Substitutions in a nanobody designed against a Longimicrobium acetyltransferase

The target is ribosomal-protein-alanine N-acetyltransferase from Longimicrobium.

Target sequence: MLTPMRLTTPRLIVRLAEADDVSEIVRFFSDNREHLAESRPRMGAEFFTAGFWAAQVRANLAEFRDGRSVRLFFFDAARPERVVGNANFTQIFRSPAYCCVLGYGLDREYEGRGVMREALEAALGYMFTEQNMHRIEANYIPRNERSGRLLRRLGFVVEGFARDYLLLNGKWEDHVRTSLTNPAWREY

Starting nanobody, numbered sequentially rather than by an antibody scheme: QVQLQESGGGLEQPGGSLRLSCATSGVILKFYATGWYRQAPGKQRELVATFPSSDSIKYADFVEGRFTISRDNAKNTVYLQMNGLRPEDTAVYYCHARSLFKLEGRPRQYWGQGTQVTVSS

Computed backbone of the complex, before any changes:
Amino acid sequence: MLTPMRLTTPRLIVRLAEADDVSEIVRFFSDNREHLAESRPRMGAEFFTAGFWAAQVRANLAEFRDGRSVRLFFFDAARPERVVGNANFTQIFRSPAYCCVLGYGLDREYEGRGVMREALEAALGYMFTEQNMHRIEANYIPRNERSGRLLRRLGFVVEGFARDYLLLNGKWEDHVRTSLTNPAWREY
Amino acid sequence: QVQLQESGGGLEQPGGSLRLSCATSGVILKFYATGWYRQAPGKQRELVATFPSSDSIKYADFVEGRFTISRDNAKNTVYLQMNGLRPEDTAVYYCHARSLFKLEGRPRQYWGQGTQVTVSS
Repeated sequence: MLTPMRLTTPRLIVRLAEADDVSEIVRFFSDNREHLAESRPRMGAEFFTAGFWAAQVRANLAEFRDGRSVRLFFFDAARPERVVGNANFTQIFRSPAYCCVLGYGLDREYEGRGVMREALEAALGYMFTEQNMHRIEANYIPRNERSGRLLRRLGFVVEGFARDYLLLNGKWEDHVRTSLTNPAWREY
Repeated sequence: QVQLQESGGGLEQPGGSLRLSCATSGVILKFYATGWYRQAPGKQRELVATFPSSDSIKYADFVEGRFTISRDNAKNTVYLQMNGLRPEDTAVYYCHARSLFKLEGRPRQYWGQGTQVTVSS
């Protein structure tokens, strides 16, 4: 099997990317470069190349097999070649923490229609059930009220405030720290 | 390993009320389609009430406004408030959860062991 797993929802296919997806990934990030820039580290020119993403796709698959990350892309179910967003679960720690960190982004044209909520409900369900996570952390820049509302609707709880948490778009940005825990978590 | 455990069944009179509870572990309810099915002896299992997604509720036609499904996400528990009970409501009531996603083309599904509801005739 070339793809280690595939999730489907009414509007989306959610999976790791493969070699055939590289050109569409480059298109997605290029078209949304300015839209996503406020919440992402500055990216060098290589980030927007096919060569970079061909290597990154292979690395993402290797990391998934090793249990070190789950880096997902969302595809429009009606146009399954089209990337509409992504979600990365990184900094995965197993026993005794069973935790990870979530970051995500969505195509500007898909905002305001519940697409990210649908994607994250599936991805979070997968991470808690199939990857046996107890705790998932997600942090957002305070002025990003849309992310704050989304995380609250998904059940994330504010835990604190991280000063100068990340260097984003040339500026150190504060973040609201949130987490979601699985109260039904059980040791296998 | 996902566990669903029902409680709150029992014997009741026509017109009476019962509240069923389903405690869940191993899943976070808001990320699953969750609800209640029932099965009377010799009959097929049938839907009673469900949250088919995080924002919606669906009831079977025979409920006729008598039952209310609810959930407490903090306690990871689904409830069925049953009012106006009738003898035909006698059945084993099962809690059910189904993932909102399909993994490799198939949803994850889980059933409880069931709780008996008996309404005297």

Every structure and effect described here comes from comparing computed models, not from measurement.

Trial 1. How would binding shift if the binder took on I28→N? Prediction: it would probably not shift. In CDR1, isoleucine rests against the target's F128, N182 and P183, whereas asparagine makes a hydrogen bond to N182. The binder's L103 also picks up target M5. The polar contact may roughly repay the lost packing, and the starting sequence remains the working design.

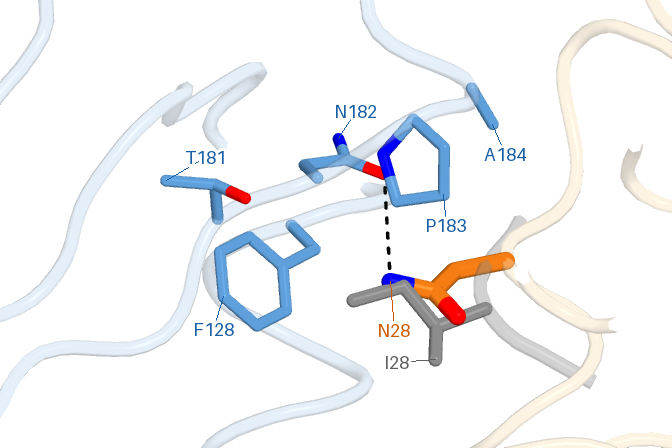
I28→N near target F128, N182 and P183, with the old side chain gray, the new one orange and target residues blue. These views use one predicted model apiece and draw its polar contacts as dashes; the description keeps to bonds found in a majority of the models.

Trial 2. Are F101→Y and K102→E together likely to harm binding? Prediction: no, they are likely beneficial. At CDR3 position 101, either ring lies against target L7, A122, G125 and Y126, but tyrosine's hydroxyl adds a hydrogen bond to E130. Position 102 keeps its backbone bond to target T8 despite the charge reversal. The hydroxyl is a plausible source of the gain, though it is not tested alone. Both substitutions enter the working design.

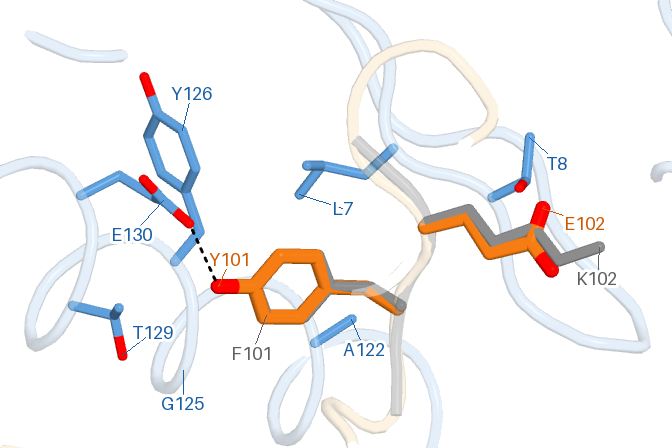
F101→Y and K102→E beside target L7, T8, Y126 and E130.

Trial 3. Judge the variant with L29→I and E102→K: does binding drop? Prediction: no, it holds steady. Neither side chain at CDR1 position 29 has a lasting contact with the target. Lysine at 102 bonds to target T8 through the backbone, just as glutamate does, which suggests that charge matters little here. The working design is unchanged.

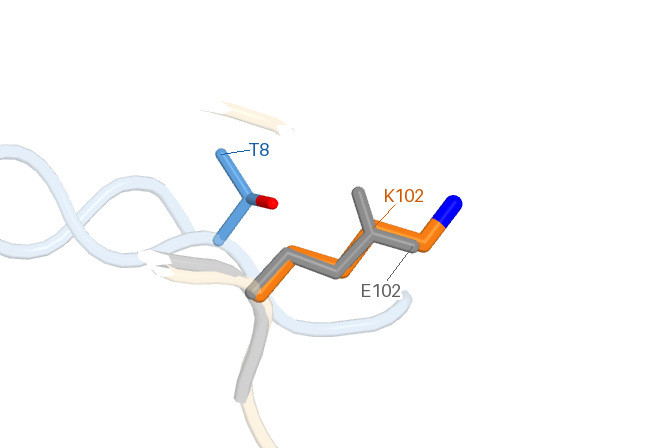
E102→K next to target T8.

Trial 4. Does combining I28→N with Q109→E improve binding? Prediction: yes, it is an improvement. Position 28 again trades packing, here with target F128 and N182, for a hydrogen bond to N182. CDR3 position 109 has no regular contact before or after. Elsewhere, the binder's S54 gains a backbone bond to target E121, and its Y32 loses a bond to T129. Since I28→N was neutral on the starting design, the contacts do not settle where the gain arises. Both substitutions carry forward.

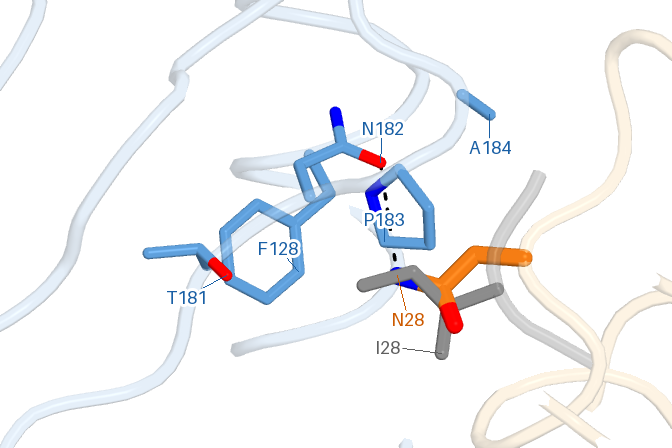
I28→N among target F128, N182, P183 and A184.

Trial 5. What would happen to binding with G26→N and Y101→D? Prediction: it would likely weaken sharply. The model cannot place this binder reliably, so there are no new contacts to read. G26 in CDR1 only grazes target A184, while Y101 fills a largely nonpolar site and bonds to E130. Aspartate would remove the ring and put a negative charge near that glutamate, though losing glycine's flexibility could also hurt. Neither substitution is kept.

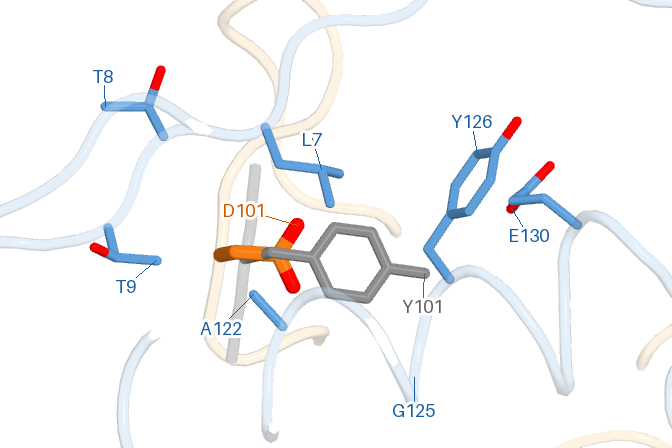
Y101→D at the site formed by target L7, A122, G125, Y126 and E130.

Trial 6. Is pairing Y32→K with R108→M likely to be harmful? Prediction: yes, likely harmful. In CDR1, lysine hydrogen-bonds to target T129, which tyrosine only brushes. In CDR3, uncharged methionine cannot replace arginine's salt bridge to target E130. The binder also gains a bond from S25 to R186, but loses its S54 backbone bond to E121 and its L103 contact with M5. The missing salt bridge is a reasonable suspect, and the working design stands.

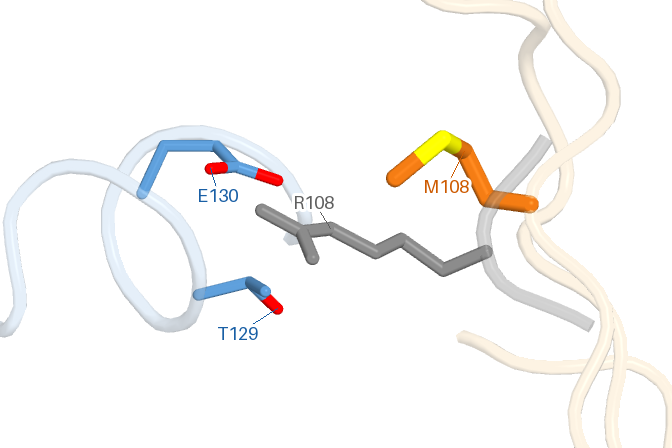
R108→M near target T129 and E130.

Trial 7. Consider K30→R with E104→N: does binding drop? Prediction: no, it climbs. Arginine in CDR1 lies against target G155, as lysine does. In CDR3, asparagine preserves the hydrogen bonds to the backbone of target R6 and adds one to the backbone of P4. An amide can donate hydrogen bonds where a carboxylate cannot, which may suit this exposed main chain. The credit cannot be divided, and both substitutions join the working design.

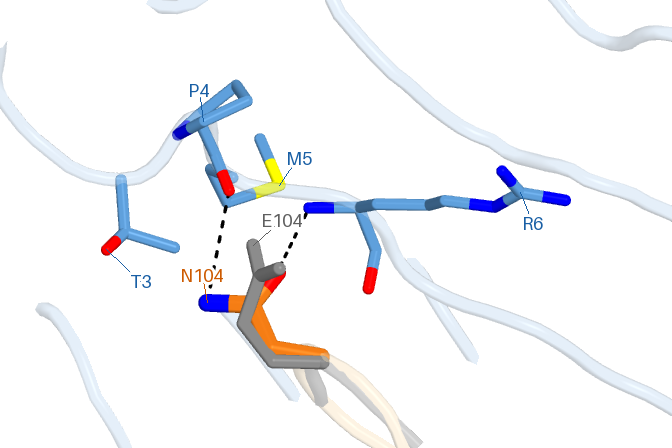
E104→N alongside target P4, M5 and R6.

Trial 8. Do Y32→R and R108→S represent an improvement in binding? Prediction: no, a regression. Arginine at 32 gives up even tyrosine's faint contact with target T129. Serine at 108 loses both the packing against T129 and the salt bridge to E130. The binder's Y101 also switches its hydrogen bond from E130 to the backbone of Y126. Two bonds to E130 thus vanish, which may explain the decline. The pair is set aside.

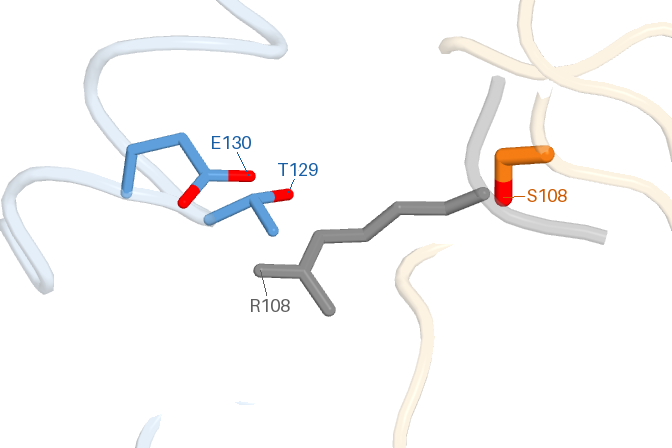
R108→S beside target T129 and E130.

Trial 9. How would binding respond to N28→R and Y101→S? Prediction: it would likely weaken greatly. Arginine gives up the bond to target N182 but reaches F128, P183 and the backbone of T181, and nearby binder residues gain contacts too. Serine, however, only skims target L7, T8, T9 and A122, with no bond to E130. The extra contacts around CDR1 apparently cannot make up for the vacated ring site. The working design stays as it is.

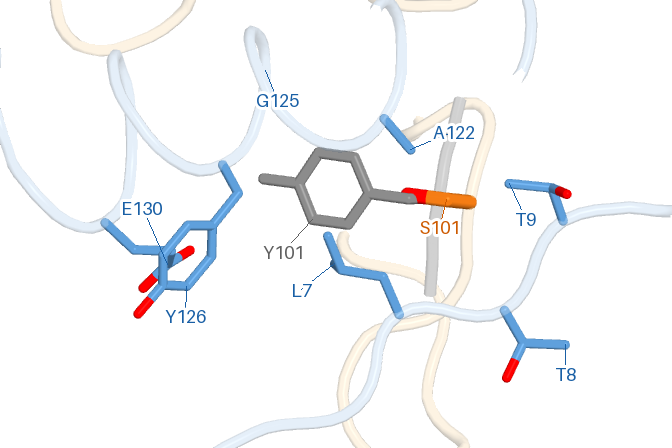
Y101→S facing target L7, T8, T9 and A122.

Trial 10. Is Y32→A likely to harm binding? Prediction: no, it is likely very beneficial. Tyrosine makes only glancing contact with target T129, and alanine has no steady contact at all. The gains appear in the binder's framework, where Q3 and S25 settle against target R186 and S25 hydrogen-bonds to it. The S54 backbone bond to E121 is lost. Removing a bulky, little-used side chain may let the binder seat better, although the contacts do not show how. A32 enters the working design.

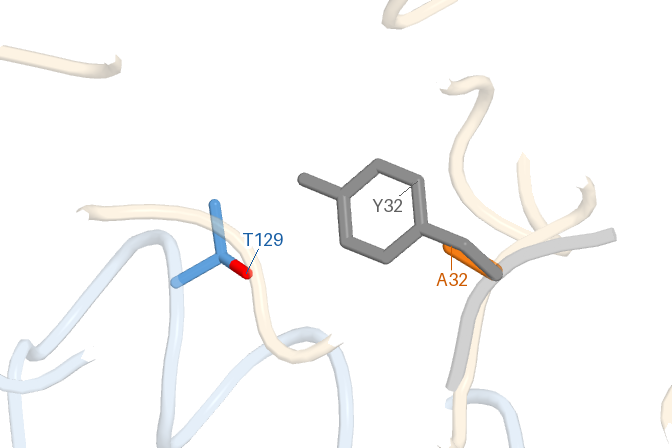
Y32→A opposite target T129.

Trial 11. Judge R30→S together with R108→F: does binding fall? Prediction: yes, it falls steeply. Serine loses arginine's contact with target L154 and G155, and phenylalanine offers nothing in place of the salt bridge to E130. The binder's Q1, Q3 and S25 also lose contacts with target R186, while S54 and Y101 gain a few elsewhere. Either substitution could be responsible, and neither is retained.

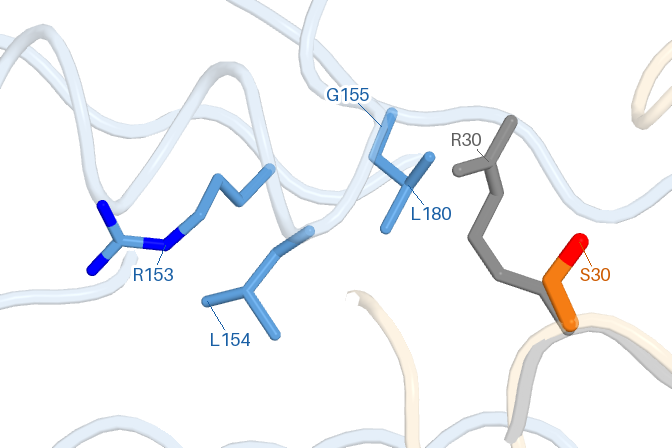
R30→S near target L154 and G155.

Trial 12. Does the variant carrying F31→L and E102→L improve binding? Prediction: no, it is a large regression. In CDR1, phenylalanine nestles among target E121, L124, G125, F128 and L180, and the smaller leucine no longer reaches L180. Leucine at 102 keeps the backbone bond to target T8 and adds packing there. The binder's N28 and L103 lose contact with F128 and L7, respectively. An underfilled pocket at 31 is a plausible cause, though not an isolated one. The working design is unchanged.

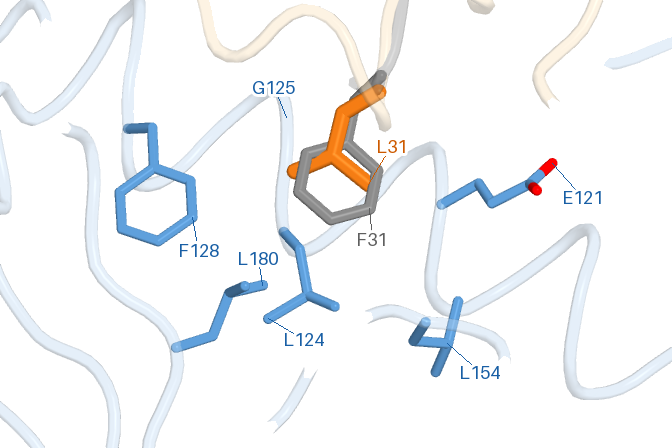
F31→L among target E121, L124, G125, F128 and L180.

Trial 13. How would binding shift with R30→W and D55→S? Prediction: it would probably weaken a great deal. Tryptophan keeps the contacts with target L154 and G155 and adds a bond to the L154 backbone. In CDR2, serine forfeits aspartate's salt bridge to target R117, and the neighboring S54 loses its bond to R117 too. Some framework contacts with target R186 also disappear. Releasing R117 may be costly, but tryptophan's bulk could contribute. Neither substitution carries forward.

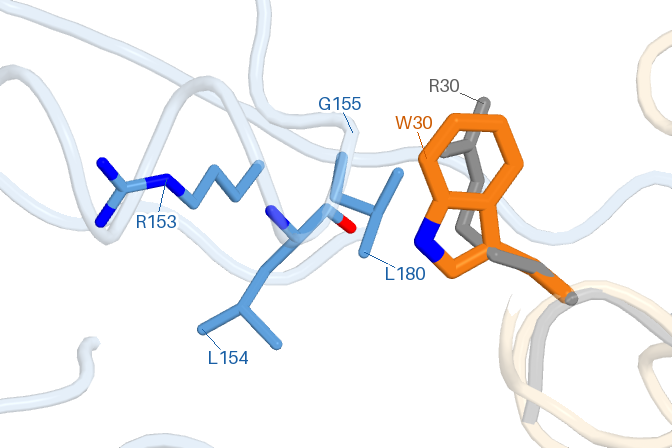
R30→W beside target R153, L154 and G155.

Trial 14. Are Y101→V and N104→Q likely to be harmful? Prediction: yes, likely very harmful. No dependable bound arrangement emerges. Valine is hydrophobic but short and branched, so it probably cannot span tyrosine's site from target L7 to Y126, and it has no hydroxyl for E130. Glutamine lengthens a residue that bonds to the backbone of target R6, with an effect that cannot be separated here. The working design stands.

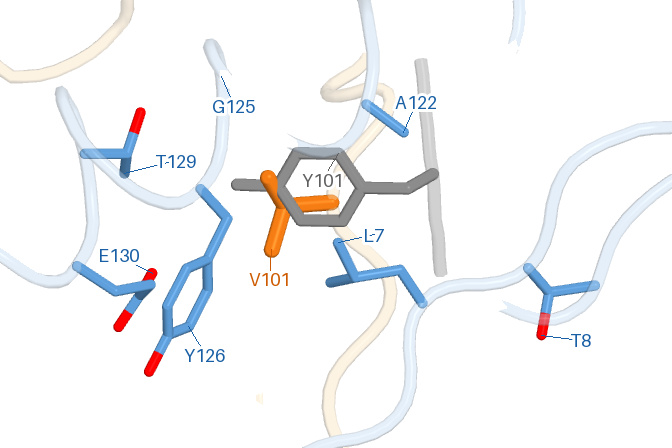
Y101→V near target L7, A122, Y126 and E130.

Trial 15. Take Y101→Q alone: does binding drop? Prediction: yes, it drops sharply. Glutamine still touches target L7 and A122 but loses G125, Y126 and the hydrogen bond to E130. The binder's L103 gains contact with Y126, evidently too little to compensate. This single substitution suggests that a flexible polar chain cannot stand in for a broad, flat ring. Y101 stays.

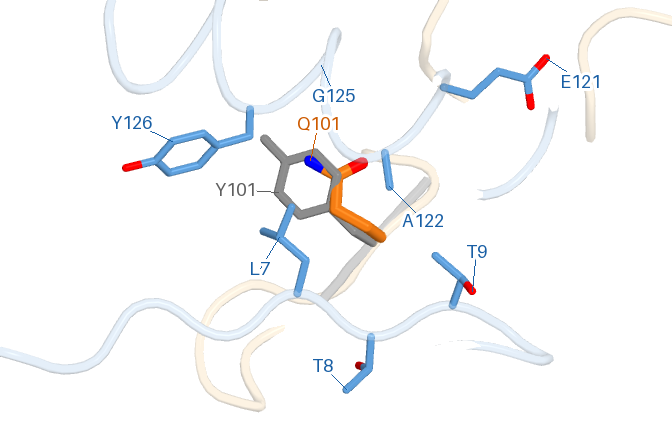
Y101→Q beside target L7, A122, G125 and Y126.

Trial 16. Does N104→S represent an improvement in binding? Prediction: no, a major regression. Asparagine holds the backbone of target R6 through hydrogen bonds, including one from its own backbone, whereas serine merely brushes R6. The binder's R106 gains a salt bridge to E130 and its L103 reaches Y126, but Q3 and S25 lose contacts with R186. Since even the main-chain bond goes, the side chain at 104 may help position the loop. N104 stays.

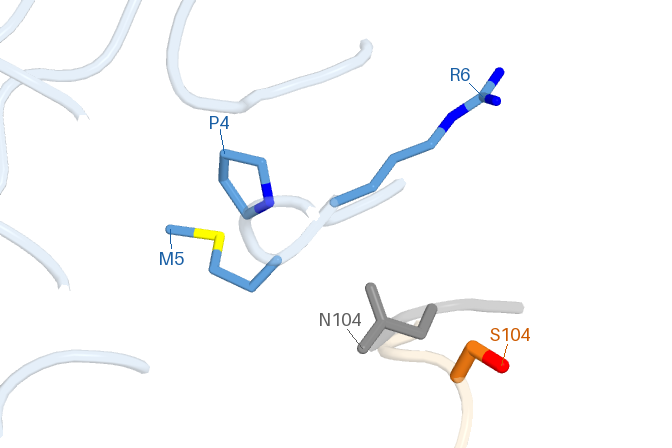
N104→S next to target P4, M5 and R6.

Trial 17. How would binding change if the binder took on Y101→R? Prediction: it would likely weaken severely. Arginine might in principle pair with target E130, yet the model finds no trustworthy placement for the binder. The likely difficulty is that a charged, flexible chain suits the surface around target L7, A122, G125 and Y126 much less well than an aromatic ring. The working design keeps its tyrosine.

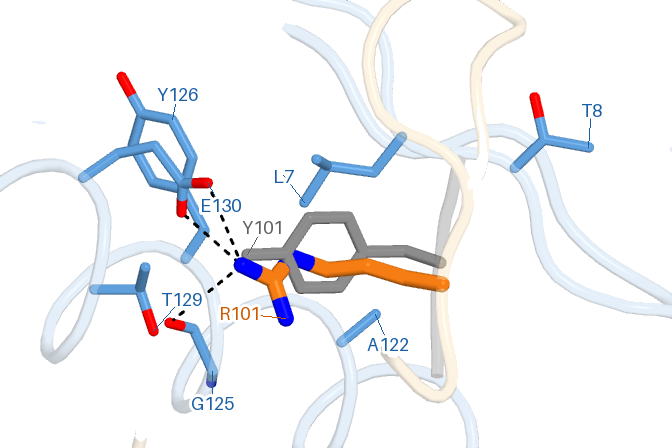
Y101→R at target L7, A122, G125, Y126 and E130.

Trial 18. Is R30→W with N104→Q likely to harm binding? Prediction: yes, likely by a wide margin. Tryptophan again adds a bond to the backbone of target L154, and glutamine keeps the R6 bonds while gaining contact with M5. The binder's F31 also reaches L154. The losses are Q3's packing and S25's hydrogen bond with target R186, as in the other W30 variant. The local contacts do not explain so large a decline, and the pair is not adopted.

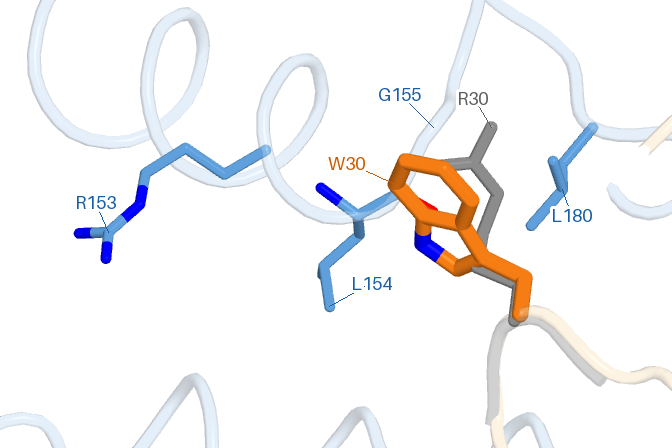
R30→W against target L154 and G155.

The best design overall is the working design from trial 10, carrying I28→N, K30→R, Y32→A, F101→Y, K102→E, E104→N and Q109→E. It is predicted to bind far better than the start, with a confidently modelled interface.

Final sequence: QVQLQESGGGLEQPGGSLRLSCATSGVNLRFAATGWYRQAPGKQRELVATFPSSDSIKYADFVEGRFTISRDNAKNTVYLQMNGLRPEDTAVYYCHARSLYELNGRPREYWGQGTQVTVSS

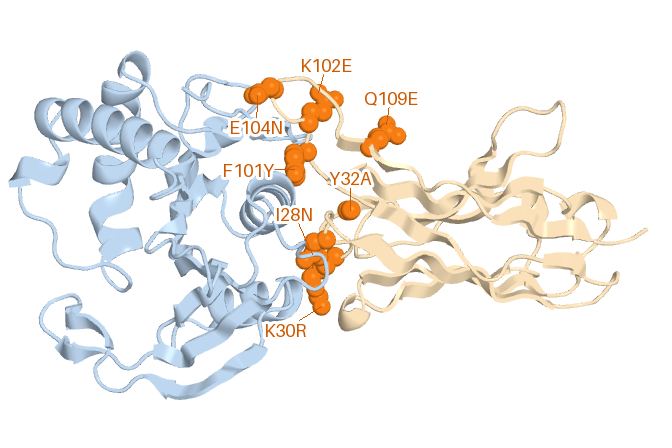
The final complex, with the target pale blue, the binder pale orange and side chains that differ from the start shown as orange spheres.

What does this target want from a binder? The predictions favor two aromatic anchors. The better supported is binder position 101, where tyrosine covers target L7, A122, G125 and Y126 and bonds to E130. The other is phenylalanine at 31, reaching target L124, F128 and L180. Around them, the favored designs keep two salt bridges, from binder R108 to target E130 and from binder D55 to target R117, although these and F31 were changed only in paired substitutions.

The predictions also favor CDR3 backbone bonds to target T8 and R6, with either charge tolerated at binder position 102 and asparagine at 104. In CDR1 they favor a small alanine at 32 and accommodate asparagine at 28 and arginine at 30, with framework Q3 and S25 meeting target R186. They argue against nonaromatic residues at 101 and serine at 104 and, less directly, against tryptophan at 30, glutamine at 104, leucine at 31 and giving up either salt bridge.